# Shaping a nanobody against a Comamonas DUF4124 protein

The target is a DUF4124 domain-containing protein from Comamonas. The nanobody's site on it spans several strands and their neighbouring loops.

Target sequence: MSMNKALCIAAAVLAICHNASASNWESCDLKVQVRDRQSNRAELQTRVIEAKPQAQAECPQPGSALSFRPETEDYQSELPRRQWPSPGKTVNVRYRYLDGECKERGPCRIQHYSPVPR

Starting nanobody: EVQLVESGGGLVQPGGSLRLSCAASGFTFTNYDMYWVRQAPGKGLEWVSEIRRSPNKTKYPDSVKGRFTISRDNAKNTLYLQMNSLRPEDTAVYYCAKRNPFDPNGSFDYRGQGTLVTVSS

In silico complex, binder last:
């Protein structure tokens, strides 16, 4: 099993390369509804409608609130605000995460939420 | 009101064992990852165990791996830490903590008094 080189570049934040962890990126396919009221302008506030894990990924539960900063589909940059889904809309979102260790802070998670086409 | 109440600490000789408990209330226990953290005299907080919402996924730092076992009883809203082969460097106040796994970079939420574990001859 090979580690993704992107893990090592990101690992400066997570120290994954230091620990030689066997962690892998996990993914969930989410369907969310953008809430009618947005009280936090730094994050898109949604309610989870559906969640489908890939393999054994841990996913947010349907019905729960979920707030996140939307990213481009390749998760390399923020989604420009004019491209954020409008209140009331239902949106497909790819949730990806990588678990790791953050020294004395303990387990930590890099997380990415990207609106995606159907 | 969220409450986390730790118990089970005490004085034990090196090589001994203790079992800590944390009674949780005021939140939906099964929605949170649970943790034990400790603070030794003159030091900062150190994470010592994690148990995910799914009880079959646990993690430990190398300093305690193989000696400590975290577990949870979701019916009783209770978190446990079995500590075996205790060493003087395990001397600390132990706190239980919770974290919402989907909050980015969320902080540990701990608010109990902790329970003192002293390992000494």
């Amino acid at each position: 099993m090979s580690m993704n080189k992107a893990l090592c570049i990101a690992a400066a934040v997570l120290a994954i390369c230091h620990n030689a962890s066997a962690s892998n990126w996990e993914s969930c396919d989410l369907k969310v509804q953008v809430r009618d009221r947005q009280s936090n302008r730094a994050e898109l506030q949604t309610r989870v409608i559906e969640a489908k894990p890939q393999a054994q990924a841990e996913c947010p539960q349907p019905g729960s609130a979920l707030s996140f900063r939307p990213e481009t589909e390749d998760y390399q940059s923020e989604l420009p605000r004019r491209q954020w889904p409008s209140p009331g809309k239902t949106v497909n979102v790819r949730y990806r995460y990588l678990d790791g260790e953050c020294k004395e802070r303990g387990p930590c998670r890099i997380q990415h939420y990207s609106p995606v086409p159907r | 009101e969220v409450q986390l109440v730790e118990s089970g600490g005490g004085l034990v000789q090196p090589g001994g064992s203790l079992r800590l408990s944390c009674a949780a209330s005021g939140f939906t226990f099964t929605n949170y990852d649970m943790y034990w953290v400790r603070q030794a005299p003159g030091k900062g907080l150190e994470w010592v165990s994690e148990i995910r919402r799914s009880p079959n996924k646990t993690k430990y730092p190398d300093s305690v791996k193989g000696r400590f076992t975290i577990s949870r009883d979701n019916a009783k809203n209770t978190l446990y830490l079995q500590m075996n082969s205790l060493r003087p460097e395990d001397t600390a106040v132990y706190y239980c903590a919770k974290r919402n796994p989907f909050d980015p970079n969320g902080s540990f939420d701990y608010r109990g008094q902790g329970t003192l574990v002293t390992v000494s001859s």

Residues are numbered sequentially along each chain, not by an antibody scheme. Every structure and effect described here comes from computation, not measurement. Each candidate makes one or two swaps in the incumbent, the best design so far, and is judged against it.

## CDR3 and the base of CDR2

The binder's D103, in CDR3, hydrogen-bonds through its backbone to target Q111. Could D103T boost binding? No, predicted binding falls sharply. The candidate has no reliable pose; perhaps threonine, which branches close to the backbone, disturbs the loop's shape.

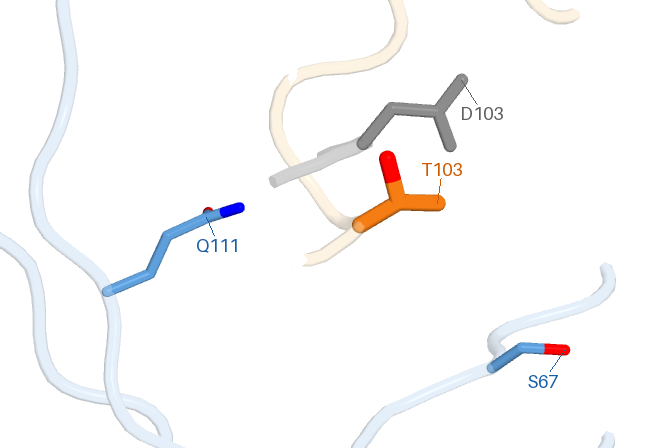
D103T beside target S67 and Q111, with the old side chain gray, the new one orange and target residues blue. Throughout, dashed lines are the polar contacts of just the one model drawn; the text follows the consensus of the predictions, so the two can differ.

In CDR2, E50 rests against target P107. Should we expect E50V to leave binding intact, or change it? Predicted binding stays about level, so the incumbent remains. Valine keeps that contact, binder W47 gains packing with target R105, and binder P101 gains a backbone hydrogen bond to target Q111. Binder Y35 and R99 lose hold of target P107, which may cancel the gains.

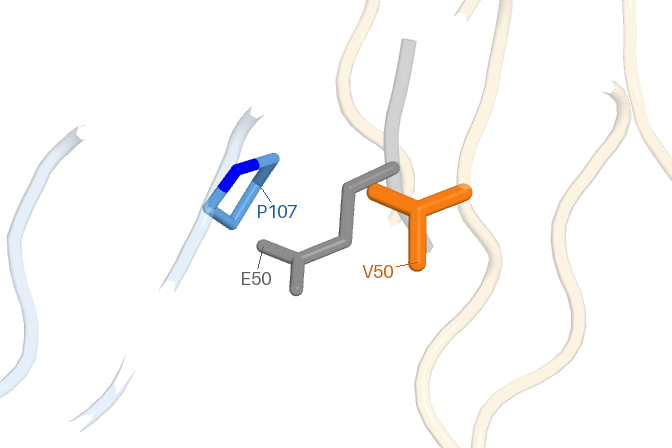
E50V beside target P107.

CDR3's P101 grazes target E58, Y95, R109 and Q111. What is P101F likely to do to binding? It is predicted to diminish it, and no dependable pose emerges. Proline may brace the loop, or phenylalanine may be too bulky here.

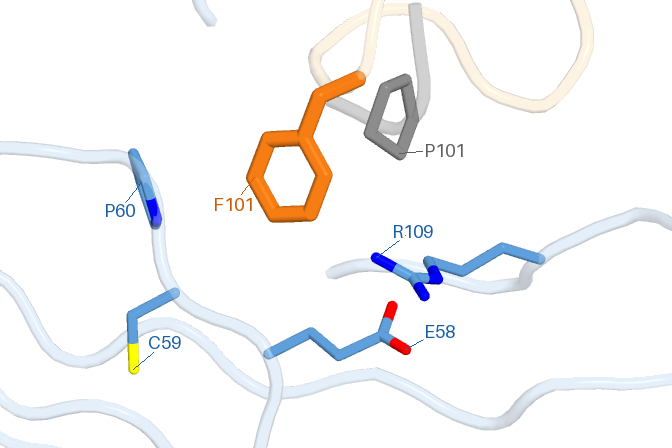
P101F with target E58, C59, P60 and R109.

Also in CDR3, R99 hydrogen-bonds to the backbone of target P107, while F102 lies against target E58, C59, P60 and Y95. Do R99F and F102D together make a weaker binder? Yes, a far weaker one in prediction, with no trustworthy pose. Aspartate near acidic target E58 is a plausible cause, but so is losing arginine's hydrogen bond.

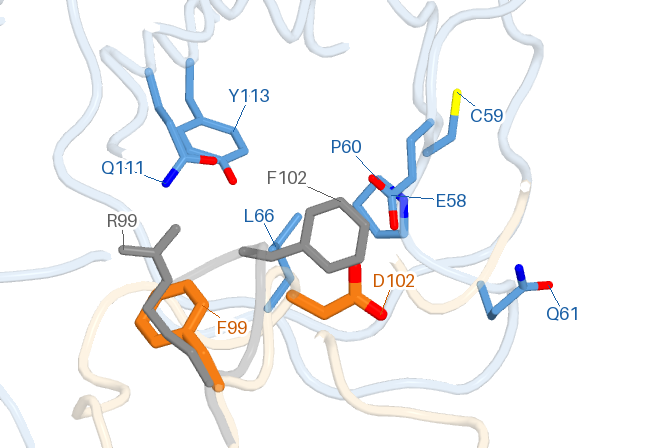
R99F and F102D laid onto the earlier design's pose, with target E58, C59, P60, Q61, L66, Q111 and Y113.

CDR3's P104 only brushes target Q111. If P104L were the sole difference from the incumbent, would binding remain the same? No, it is predicted to decrease. The pose is too uncertain for contacts to explain why.

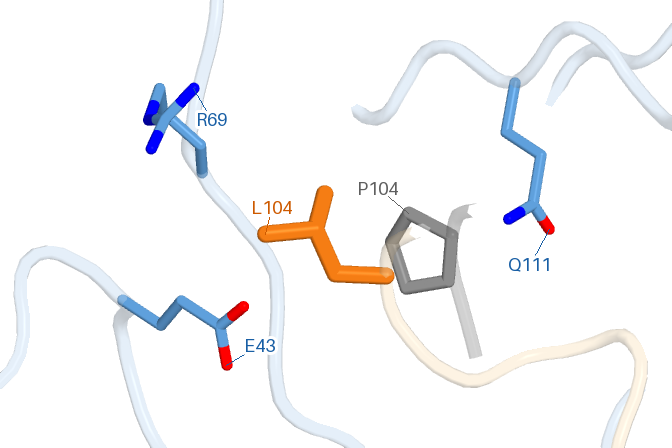
P104L with target E43, R69 and Q111.

## The loops around target E58

CDR1's D33 sits near target E58, another negative charge, and CDR3's F108 leans on target R105. Could D33S with F108R boost binding? No, the pair is expected to reduce it, and its placement is uncertain. Setting an arginine against target R105 may cost more than removing the acid saves, though neither swap is tested alone.

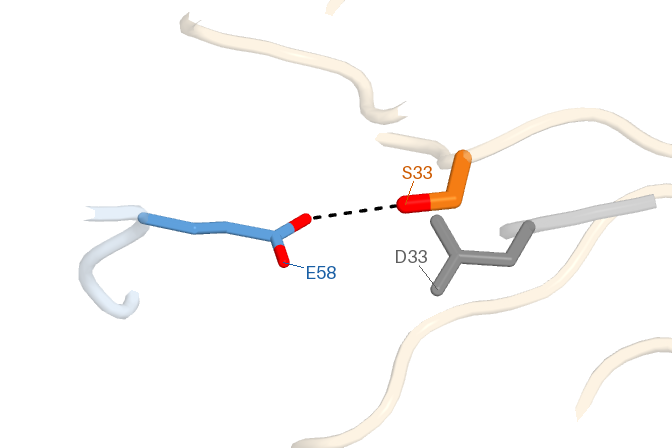
D33S beside target E58.

Binder D33 still faces target E58, while CDR3's G106 has no lasting target contact. Should we expect D33Y with G106N to change binding? Yes, predicted binding improves greatly, and this candidate becomes the incumbent. Y33 hydrogen-bonds to target E58 and lies against it, although binder R52 loses its salt bridge to that glutamate. Binder N106 makes no consistent contact yet. Turning repulsion into a hydrogen bond is a likely benefit, but the credit belongs to the pair.

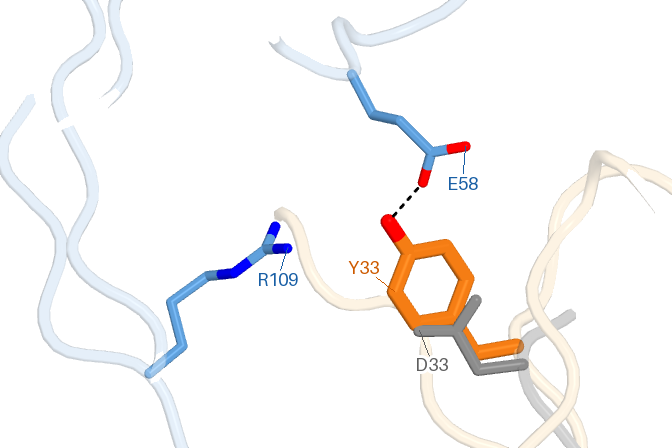
D33Y with target E58 and R109.

Binder Y33 now holds target E58, and CDR3's N105 has no regular partner on the target. What are Y33D and N105Y likely to do to binding? They are predicted to diminish it greatly, leaving no credible pose. Renewed repulsion between the acids would fit, though N105Y may contribute.

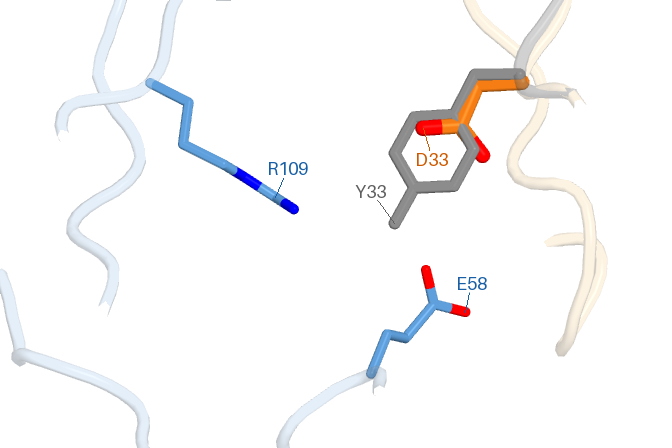
Y33D laid onto the earlier design's pose, with target E58 and R109.

CDR2's R53 hydrogen-bonds to the backbone of target C59. Does R53L make a weaker binder? Not weaker, just about equivalent in prediction, and the swap is not kept. Leucine presses against target E58 and bonds to it through its own backbone. Binder N31, S54 and K57 gain contacts with target Q61, E58 and Q56 respectively, perhaps compensating for arginine's lost bond.

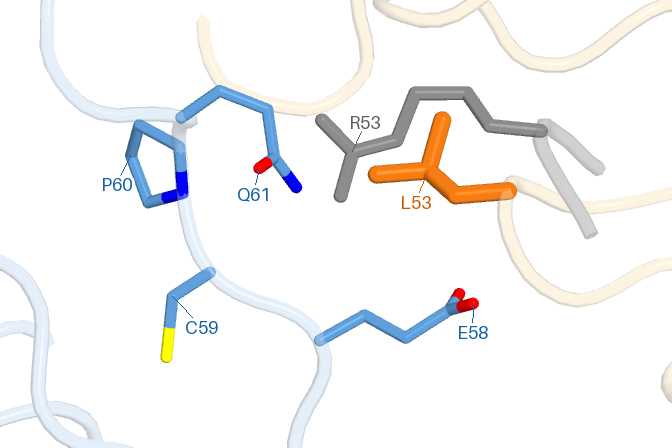
R53L with target E58, C59, P60 and Q61.

CDR2's S54 grazes target E58, and CDR3's P104 skims target S67, R69 and Q111. If S54N and P104L were the only differences, would binding remain the same? No, it is predicted to increase, and both swaps join the incumbent. Binder N54 still only grazes target E58, binder L104 lightly meets target E43, R69 and Q111, and binder R52 regains its salt bridge to target E58. Since P104L alone hurts the starting design, its effect may depend on the other swaps, or S54N may outweigh it.

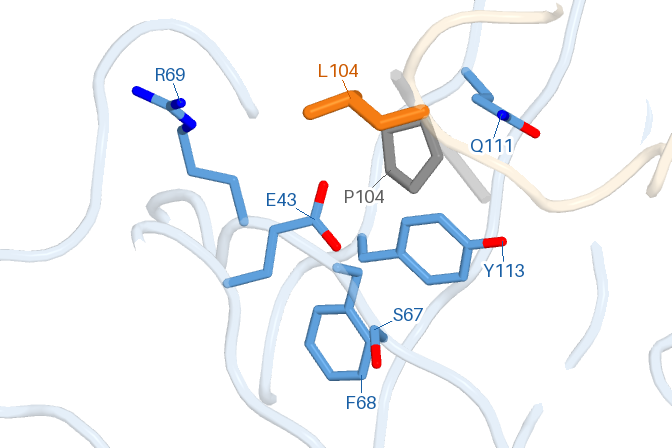
P104L with target E43, S67, F68, R69, Q111 and Y113.

Binder Y33 rests on target E58 and hydrogen-bonds to both it and target R109, which also bonds to the backbone of binder P101. Could Y33I with P101A boost binding? No, computed binding drops steeply, with no reliable pose. Isoleucine lacks tyrosine's hydroxyl and alanine lacks proline's rigidity; either loss could matter.

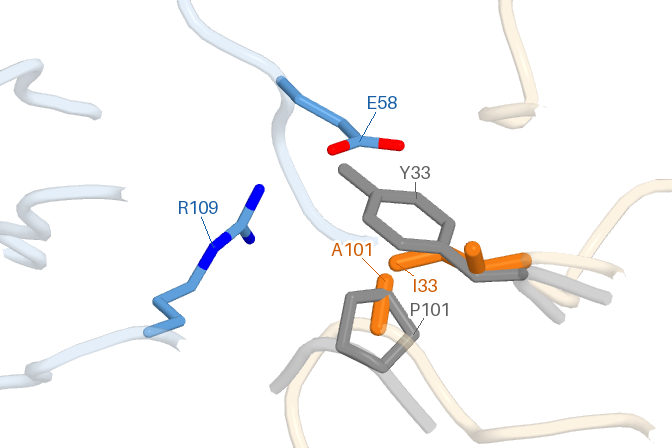
Y33I and P101A with target E58 and R109.

## CDR3 along the target's strands

Binder D103 keeps its backbone bond to target Q111 and now sits near acidic target E43. Should we expect D103S to leave binding intact, or change it? It leaves predicted binding about the same, so aspartate stays. Serine preserves the bond and removes the like charge, and binder L104 settles against target E43, but binder R52 loses its bridge to target E58. Unbranched serine may suit this backbone better than threonine, although they are tried in different incumbents.

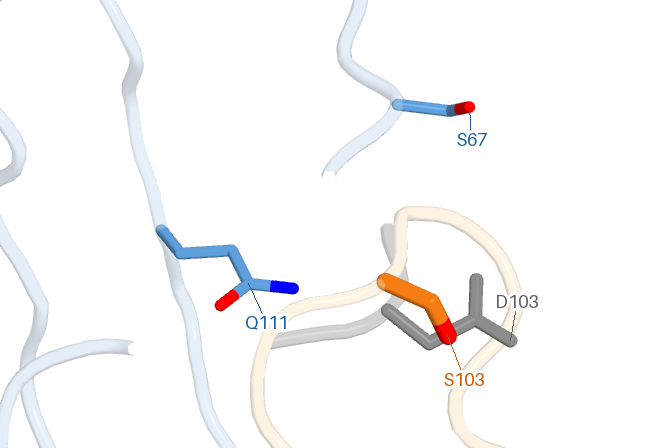
D103S with target S67 and Q111.

Binder F108 lies against target R105. What is F108Y likely to do to binding? It is predicted to enhance it, and the swap is carried forward. Tyrosine retains the packing and adds a hydrogen bond to the backbone of target R105, while framework W47 gains a backbone-to-backbone bond with target E104. The hydroxyl probably helps by anchoring a ring that already fits.

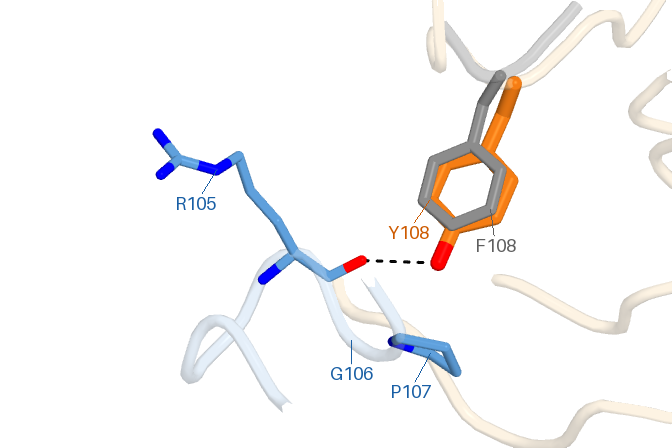
F108Y with target R105, G106 and P107.

Binder F102 nestles against target E58, C59, P60 and Y95, its backbone bonded to target Y113. Binder N106 now hydrogen-bonds to the backbone of target R109. Do F102M and N106D make a weaker binder? Yes, a much weaker one is predicted. Methionine keeps only target P60 and Y95, aspartate merely brushes target R105, and binder W47 loses its bond to target E104. Reduced packing and lost hydrogen bonds may both contribute.

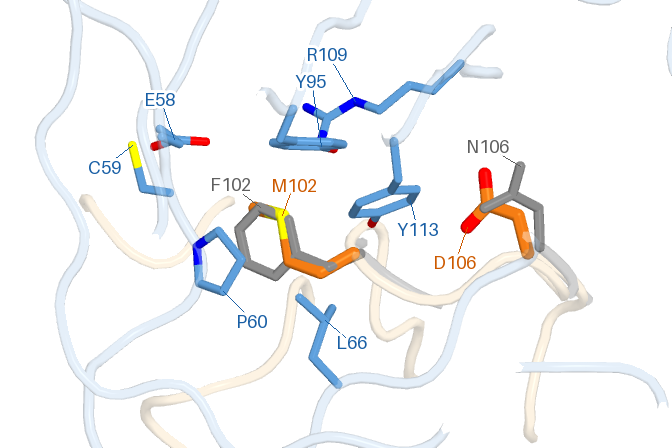
F102M and N106D with target E58, C59, P60, L66, Y95, R109 and Y113.

Binder E50 touches target P107, and binder F102 covers the patch around target P60. If E50L and F102I were the only differences, would binding remain the same? No, modelled binding decreases greatly. Leucine still meets target P107, but the pose shifts, leaving isoleucine against target P60 and L66. Despite some new contacts, binder W47, D103 and N106 lose their hydrogen bonds. Isoleucine may be a poor substitute for a flat ring, though E50L could share the blame.

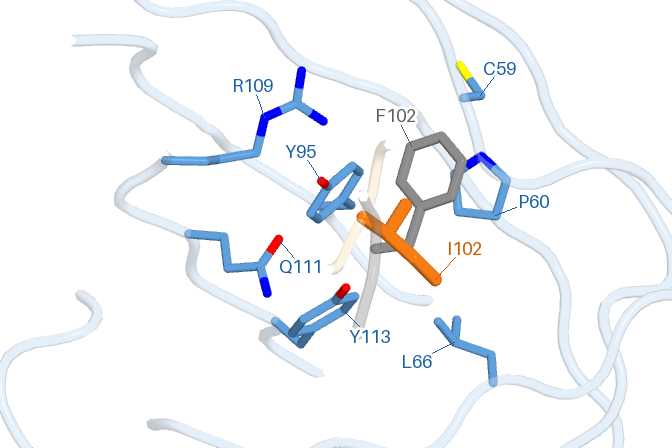
F102I with target C59, P60, L66, Y95, R109, Q111 and Y113.

## The rim of the interface

CDR2's K57 makes only glancing contact with target E58. Could K57H boost binding? No, predicted binding stays about level, and lysine remains. Histidine's contact is just as faint, suggesting that neither side chain contributes much.

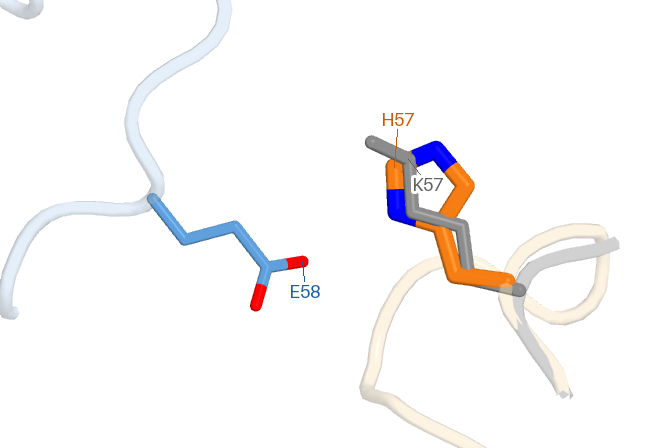
K57H beside target E58.

CDR1's T30 has no persistent target contact. Should we expect T30S to leave binding intact, or change it? Predicted binding is essentially intact, and the incumbent stands. Serine also finds no lasting partner, which probably explains the indifference.

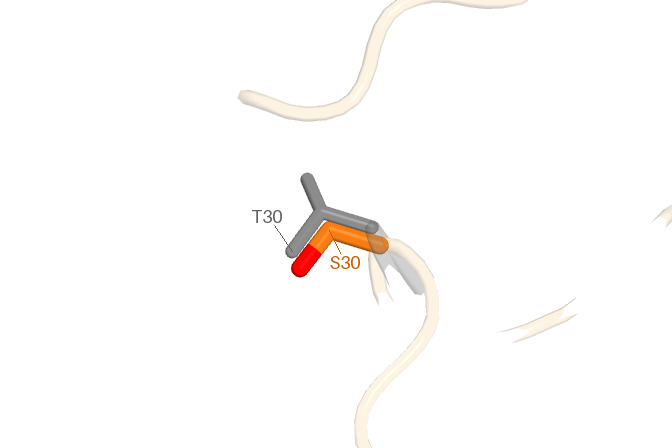
T30S, with no target residue near enough to draw.

## The whole interface

The best design carries D33Y, S54N, P104L, G106N and F108Y. It has a confidently modelled interface and is predicted to bind far better than the start.

Final sequence: EVQLVESGGGLVQPGGSLRLSCAASGFTFTNYYMYWVRQAPGKGLEWVSEIRRNPNKTKYPDSVKGRFTISRDNAKNTLYLQMNSLRPEDTAVYYCAKRNPFDLNNSYDYRGQGTLVTVSS

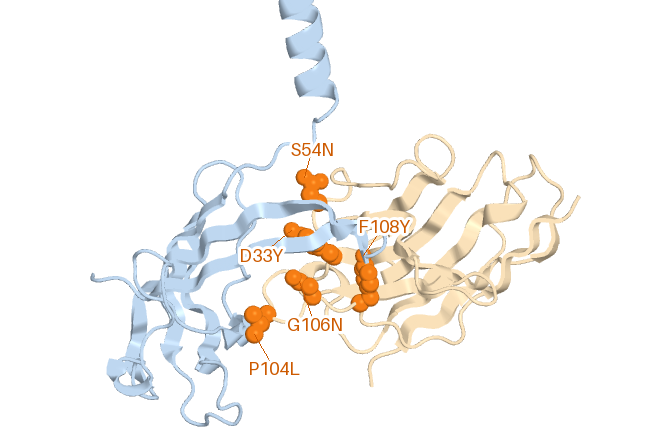
The final complex, with the target pale blue, the binder pale orange and side chains that differ from the start as orange spheres.

What does this target want from a binder? The predictions favor aromatic anchors: tyrosine at 33 to hydrogen-bond with target E58 and R109, phenylalanine at 102 to cover target E58, C59, P60 and Y95, and tyrosine at 108 to lie along target R105 and bond to its backbone.

Around them, the favored design has binder R52 bridging to target E58 and D99, and binder Y35, W47 and E50 gathered at target P107. Binder R99 and N106 offer polar side chains to the target's backbone, while binder position 103 reaches target Q111 through its own backbone and accepts aspartate or serine. Binder positions 30, 50, 53 and 57 tolerate the single swaps tried, without clear gain.

The predictions argue against replacing binder P101, placing threonine at 103, or adding P104L alone to the starting design. Paired swaps also suggest, less firmly, avoiding acids at binder positions 33, 102 and 106, arginine at 108, and loss of the rings at 33 and 102.